# Fitting a helical minibinder to glycine cleavage system protein H

How can a pair of helices cover a patch of aromatic and aliphatic side chains while also accommodating the acids, bases and exposed backbone around it? That is the problem posed by this site on glycine cleavage system protein H from Enterobacterales. Every structure and outcome here is a computed view of the interface, and none is a laboratory measurement.

Target sequence: MKTKVMKFTPYFEWVNHYYQAQYRVGITEFAQQTLGEIVYLELPQPGSLVKKDEPCGFVESRKSVVDILAPLSGVIVAENRSLIMNPKQINQSPYEEGWLFTIETDDTQQWNSLLESEPHLENGRGIQND

Starting binder, 63 residues: ELVEIMLKLIEEFEKRFREYMSEERLEAIVKRFREMVEQGNPKEFFQLFYFQYIQAEAKVKNQ

Structure prediction before any mutation:
């Protein structure tokens, strides 16, 4: 059952091909560490249309507020309602239980255009490691 | 000096993104940046600044 393919946006979001034409979206380990404890969020509602690279929600941490940018254009088919009561799931399990929402789309060009790995953080990684 | 560099970066962020987010949100982000400078947290400052800059640039490109 290890057939999930994870891709990324330049904006520290991950995208998993979840089920047929559905893609699950969240923020990366780097994003949740950088933001710190998530205390509030607003997610796009099921049925909403979203457009790639446009804001569709936001997360608020103790350090800042940032928009969630849609990684693909499509229709929202699910949101992670458990985050309403427990936004810290994003910090605790960003790639699993901390998923944000699911987009349905058949735009394979947009999917193919996503990054295969997180943006190289040469400045950040080099500074942190050295 | 790192402090001077951080303060200049905050000023540049404020100038560049004033037209692309609400005054309230920009002020909150800038306030947090300034607090990090006062606390002497340069590593955390540069990491959050990078994150915020990349995110804010998306708004410029979408305009």
């Amino acid at each position: 059952m290890k057939t999930k393919v994870m891709k990324f946006t330049p904006y520290f979001e991950w995208v998993n091909h979840y089920y047929q034409a559905q893609y699950r979206v969240g923020i990366t380990e780097f994003a949740q560490q950088t933001l710190g404890e998530i205390v509030y969020l607003e997610l796009p509602q099921p049925g909403s249309l979203v457009k790639k690279d446009e804001p569709c929600g936001f997360v608020e941490s103790r350090k800042s507020v940032v928009d969630i940018l849609a990684p693909l254009s499509g229709v929202i088919v699910a949101e992670n309602r458990s985050l309403i009561m427990n936004p810290k799931q994003i910090n605790q399990s960003p790639y699993e239980e901390g998923w944000l929402f699911t987009i349905e789309t058949d735009d394979t060009q947009q999917w193919n255009s996503l990054l295969e790995s997180e943006p190289h953080l040469e400045n950040g990684r080099g500074i942190q490691n050295d | 000096e790192l402090v001077e560099i951080m303060l200049k970066l905050i000023e540049e962020f404020e100038k560049r993104f004033r037209e692309y987010m609400s005054e309230e949100r920009l002020e909150a982000i800038v306030k947090r940046f300034r607090e990090m400078v006062e606390q002497g947290n340069p590593k955390e400052f540069f990491q959050l600044f990078y994150f915020q800059y990349i995110q804010a640039e998306a708004k410029v490109k979408n305009q």

At the start, the binder's helix 3 sets F51 against target F12, F30, A31, T34, L35 and V66. From helix 2, binder R25 forms a salt bridge with target D67. Each trial mutates the incumbent, the best binder so far, and is judged against it.

## Trial 1

A to G at position 58, with N to S at position 62, comes out ahead in the prediction. Both lie near the end of helix 3. The alanine rests on target Y11, whereas glycine only grazes Y11, D53 and L69. Serine keeps the asparagine's hydrogen bond to the target D53 backbone, and binder K59 gains packing against target D67. Smaller residues may let this end settle closer. Both mutations carry forward.

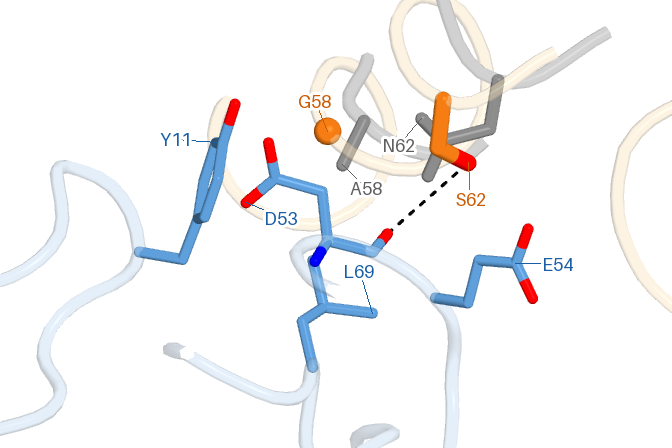
Positions 58 (A to G) and 62 (N to S), with old side chains gray, new ones orange, and target Y11, D53, E54 and L69 blue. In every panel, a dashed line is a polar contact in that particular model; the text goes by what most predictions agree on, which may be fewer bonds.

## Trial 2

With Q to I at position 47 and G to A at position 58, predicted binding is much weaker. On helix 3, isoleucine touches target F30 and T34 but cannot make the glutamine's hydrogen bond to T34. Alanine regains target Y11, yet binder S62 loses target D53 and binder F51 loses target F30. Losses so far apart suggest a shifted helix.

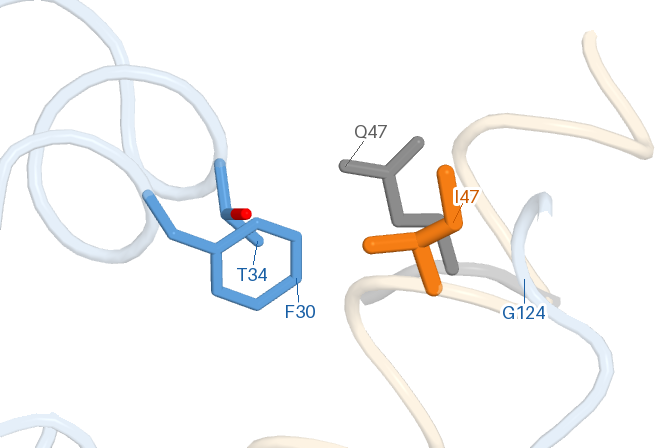
Q to I at position 47, beside target F30 and T34.

## Trial 3

A to M at position 28 and L to V at position 48 leave predicted binding about level. Methionine on helix 2 lies against target V65, which alanine hardly reaches, while position 48 on helix 3 trades target S64 for K63. Binder R32 gains polar bonds to target E60 and S61, but binder Q47 loses target F30 and T34, and binder Y50 loses target F12. These changes may cancel, and the incumbent stays.

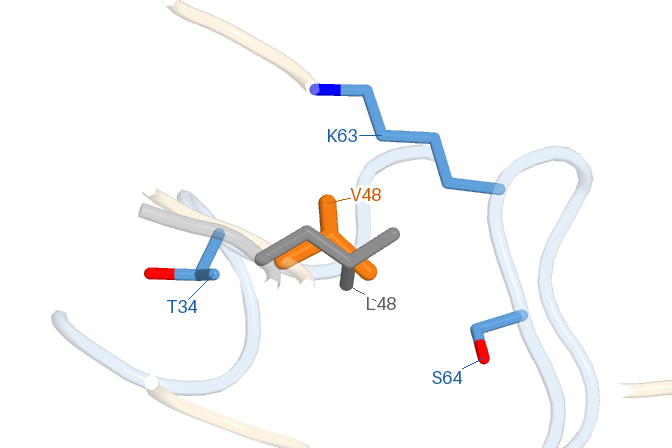
L to V at position 48, near target T34, K63 and S64.

## Trial 4

I to T at position 54 and K to H at position 59, both on helix 3, put the variant far behind in the prediction. It cannot be placed reliably, so its contacts are unknown. In the incumbent, I54 covers target F12 and K59 pairs with target D67. Threonine offers less nonpolar surface and histidine is mostly uncharged, so either could be responsible.

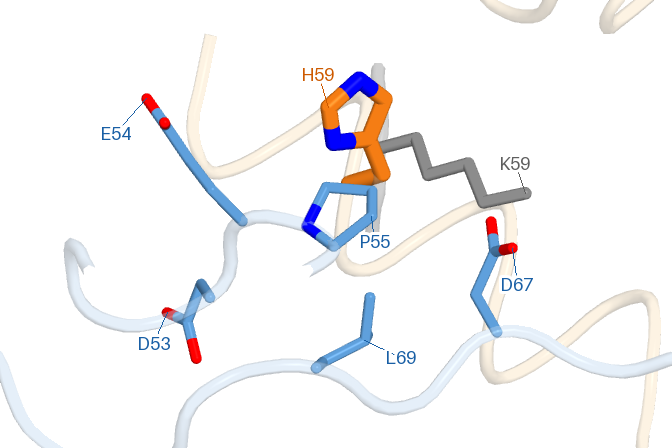
K to H at position 59, with target P55, D67 and L69.

## Trial 5

R to N at position 25, paired with S to A at position 62, makes predicted binding much weaker. Arginine lies across target V65 and bridges to D67, while the short, neutral asparagine holds no lasting contact. Alanine touches target E54 in place of the serine's hydrogen bond to the D53 backbone. Both lost polar links plausibly contribute.

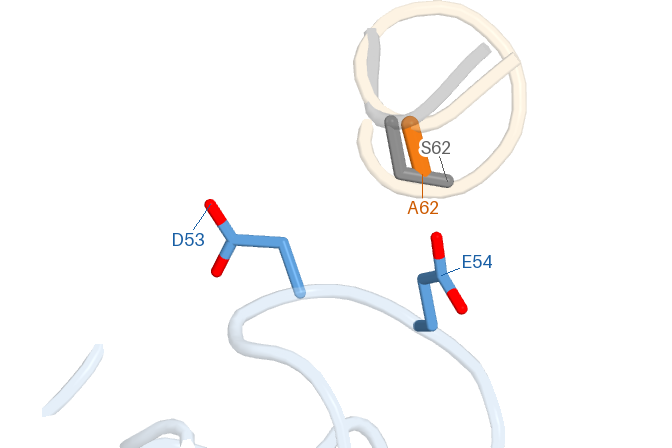
S to A at position 62, next to target D53 and E54.

## Trial 6

The variant with R to Y at position 25 and G to L at position 58 comes out far behind in the prediction. No dependable binding arrangement emerges. Tyrosine cannot replace the salt bridge to target D67, and leucine may crowd the space beside target Y11 and L69.

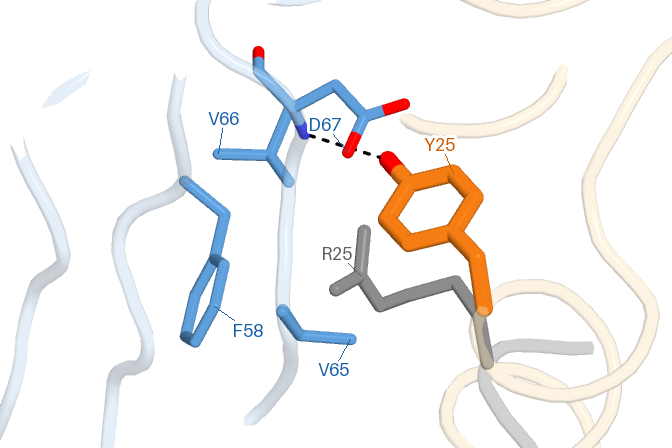
R to Y at position 25, alongside target F58, V65 and D67.

## Trial 7

After L to I at position 48 and Q to I at position 55, predicted binding is stronger. Position 48 moves from target S64 to T34 and K63. Farther along helix 3, position 55 gives up hydrogen bonds to the backbone of target Y11 and D67, and nestles against F12, V66 and L69. Nonpolar packing may suit that hydrophobic spot better than an amide does, though neither mutation is tested alone. Binder Q47 loses target F30 and T34, so those contacts appear dispensable here. This variant becomes the incumbent.

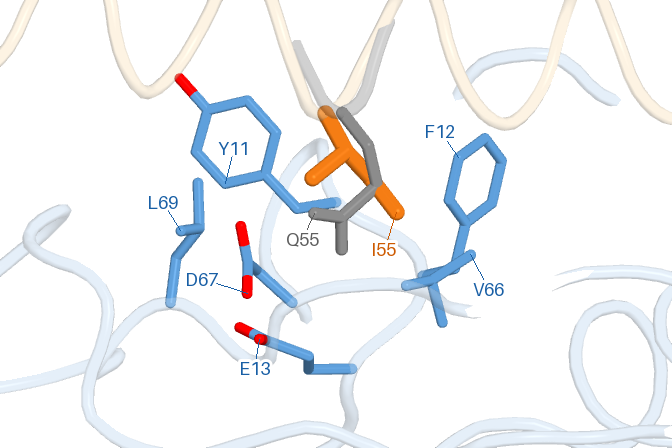
Q to I at position 55, among target Y11, F12, V66, D67 and L69.

## Trial 8

Y to K at position 50 and F to E at position 51 give much weaker predicted binding. The modelled placement is too uncertain to read. In the incumbent, these helix 3 rings meet target F12, with the tyrosine also hydrogen bonding to H120 and the phenylalanine covering F30, L35 and V66. Burying charges against this largely nonpolar surface is probably costly.

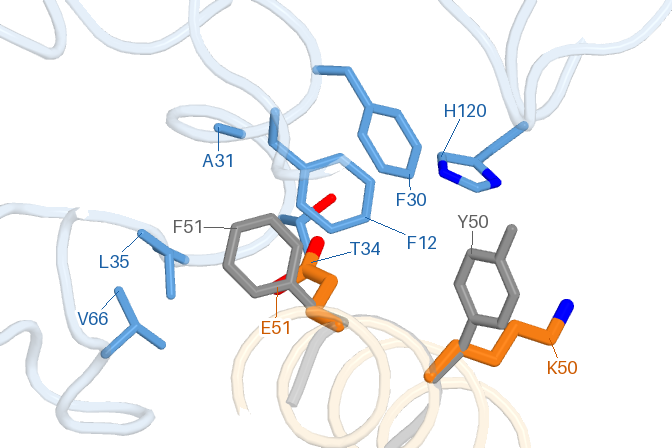
Y to K at position 50 and F to E at position 51, overlaid on the incumbent's pose near target F12, F30, V66 and H120.

## Trial 9

Combining I to D at position 48 with G to R at position 58 leaves the design far behind in the prediction. Without a trustworthy pose, only the old contacts offer clues. Aspartate replaces a nonpolar side chain lying against target T34 and K63, and arginine may be too bulky where glycine skims target Y11, D53 and L69.

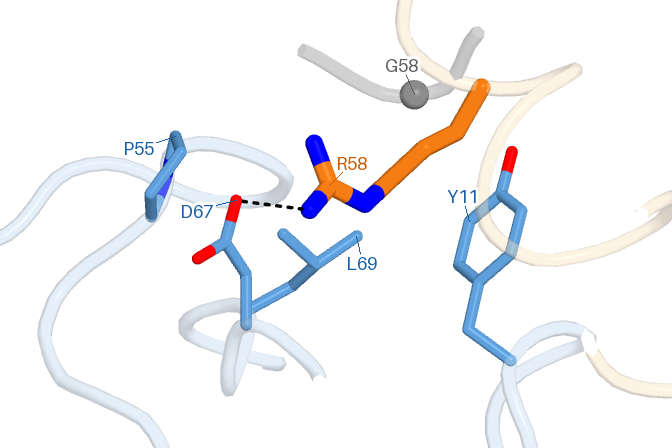
G to R at position 58, near target Y11, P55, D67 and L69.

## Trial 10

With I to Y at position 48 and I to Y at position 54, predicted binding is far weaker. Binder Y48 hydrogen bonds to target S64 but abandons T34 and K63, and binder Y54 keeps target F12 but loses Y11. Binder R32 loses its bond to the target R62 backbone and sits near the like charge of K63. Packing of binder R25 on target F58, and of binder E44 on target K63, also disappears. The larger rings may displace both helices.

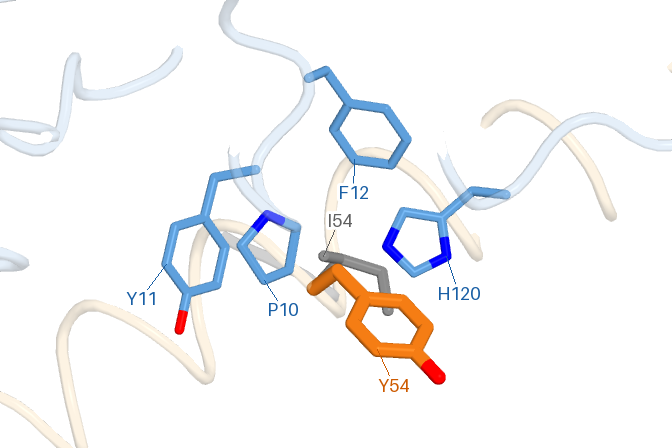
I to Y at position 54, beside target P10, Y11, F12 and H120.

## Trial 11

I to Y at position 48, now with S to R at position 62, comes out far behind in the prediction. Tyrosine again turns to target S64, and binder R25, R32 and E44 lose the same contacts as in trial 10, although binder Q47 regains target F30 and T34. Arginine touches target D53 and E54 without the serine's hydrogen bond. The repeated pattern casts suspicion on the shared tyrosine.

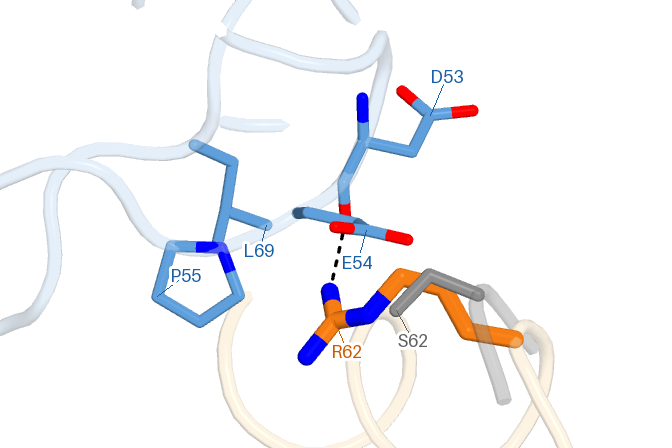
S to R at position 62, with target D53, E54 and P55.

## Trial 12

For I to F at position 48 and S to D at position 62, predicted binding is much weaker. Phenylalanine also shifts to target S64, while binder R25 loses target F58 and V65, and binder E44 loses its packing on target K63. Aspartate drops the hydrogen bond to target D53 and brings a negative charge close to E54. Ring bulk and charge repulsion are both plausible causes.

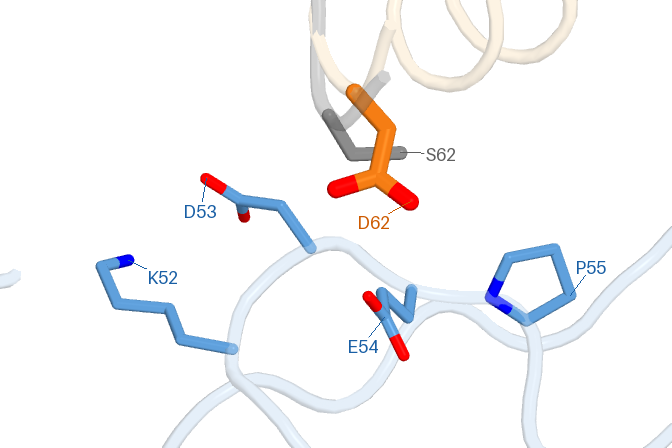
S to D at position 62, near target K52, D53 and E54.

## Trial 13

A to K at position 28 and F to I at position 51 bring the design out ahead in the prediction. Unlike alanine, lysine extends along target V65 and forms a salt bridge with E60. Isoleucine keeps target F12, F30 and T34 but releases A31, L35 and V66. Other binder residues fill in: I48 reaches target L35, Q52 target V66, and I29 target V65. The gain could reflect the new charge pair, a closer fit, or both. Both mutations join the incumbent.

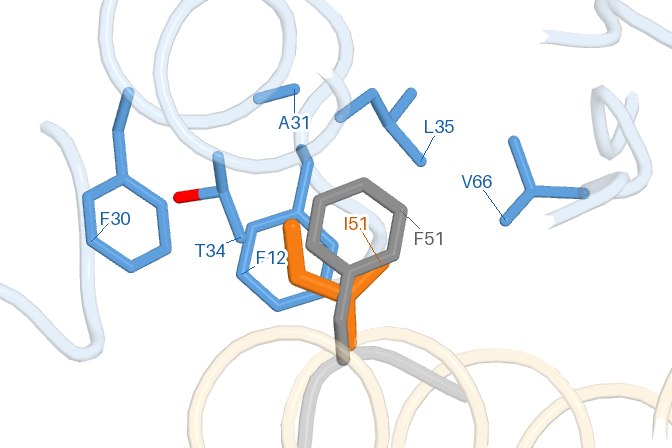
F to I at position 51, among target F12, F30, T34, L35 and V66.

## Trial 14

R to Q at position 32 and I to S at position 48 make predicted binding far weaker. On helix 2, glutamine touches target K63 and S64 but lacks the arginine's salt bridge to E60 and its bond to the R62 backbone. Serine only brushes target T34 and S64, giving up the isoleucine's packing. Binder Q52 also loses its hydrogen bond to target S64, suggesting a general loosening around this loop.

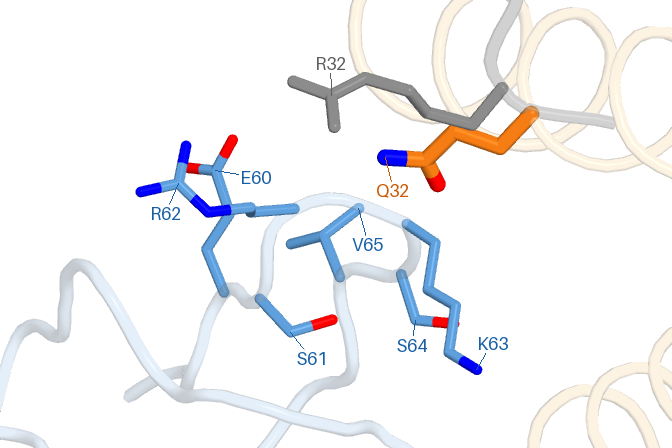
R to Q at position 32, beside target E60, R62, K63 and S64.

## Trial 15

Y to L at position 50, together with I to L at position 55, comes out behind in the prediction. Binder L50 finds no stable partner, whereas tyrosine engages target F12 and H120. Binder L55 retains target Y11, V66 and L69 but loses F12 and D67. Reach and branching seem to matter as well as hydrophobicity.

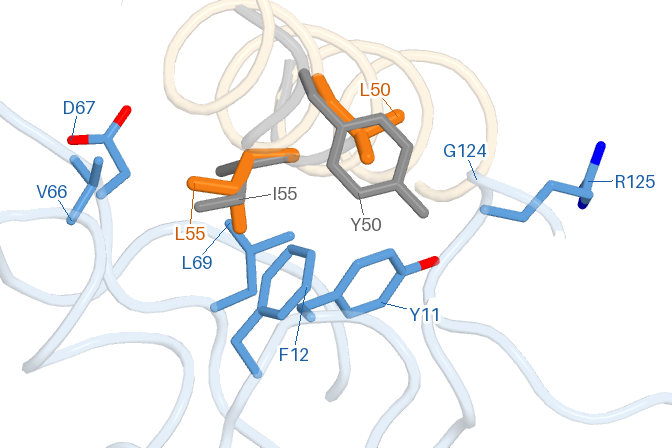
Y to L at position 50 and I to L at position 55, with target Y11, F12, V66 and L69.

## Trial 16

With I to N at position 48 and Y to I at position 50, predicted binding is weaker. Asparagine hydrogen bonds to the target T34 backbone but leaves L35 and K63. Isoleucine, like leucine before it, makes no persistent contact from position 50, and binder K59 loses packing on target D67 and L69. The new bond apparently does not repay these losses, and the incumbent stands.

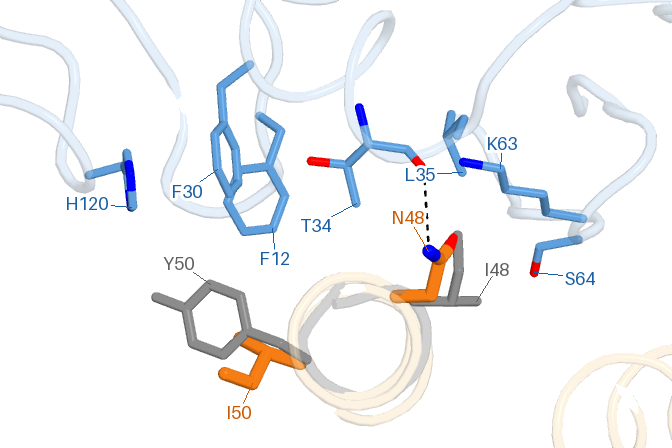
I to N at position 48 and Y to I at position 50, near target F12, T34, L35, K63 and H120.

## What this target wants

The best design is the incumbent from trial 13, which carries K28, I48, I51, I55, G58 and S62. Its predicted binding is much stronger than the starting binder's, and its interface is modelled with confidence.

Final sequence: ELVEIMLKLIEEFEKRFREYMSEERLEKIVKRFREMVEQGNPKEFFQIFYIQYIIAEGKVKSQ

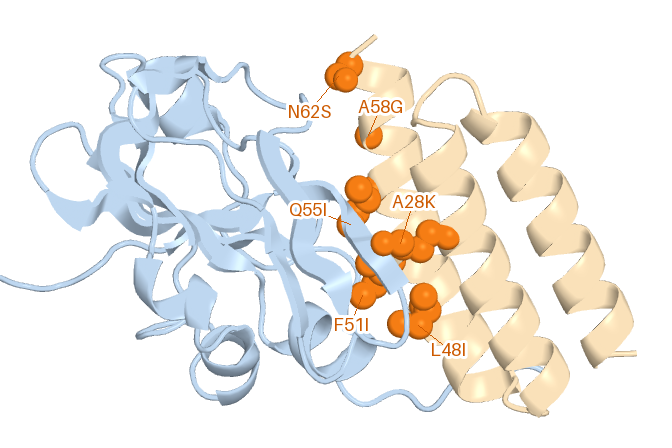
The whole final complex, with the target pale blue, the binder pale orange, and side chains that differ from the start as orange spheres.

Because every trial changes two residues, preferences at single positions are inferences. The predictions favor a nonpolar face on helix 3, with isoleucines at 48, 51, 54 and 55 covering target Y11, F12, F30, T34, L35, V66 and L69. Beside them, a tyrosine at 50 reaches target H120, and a glutamine at 52 hydrogen bonds to target S64 and the V65 backbone.

Around that core, they favor long, positive side chains facing the target's acids: binder R25 and K59 for target D67, and binder K28 and R32 for target E60. The end of helix 3 fares best with small residues, glycine at 58 and a serine at 62 that bonds to the target D53 backbone.

The predictions disfavor designs with aromatic or small polar residues at 48, charges at 50 and 51, aliphatic replacements at 50, bulk at 58, or an acid at 62, as well as those that surrender the salt bridges at the rim.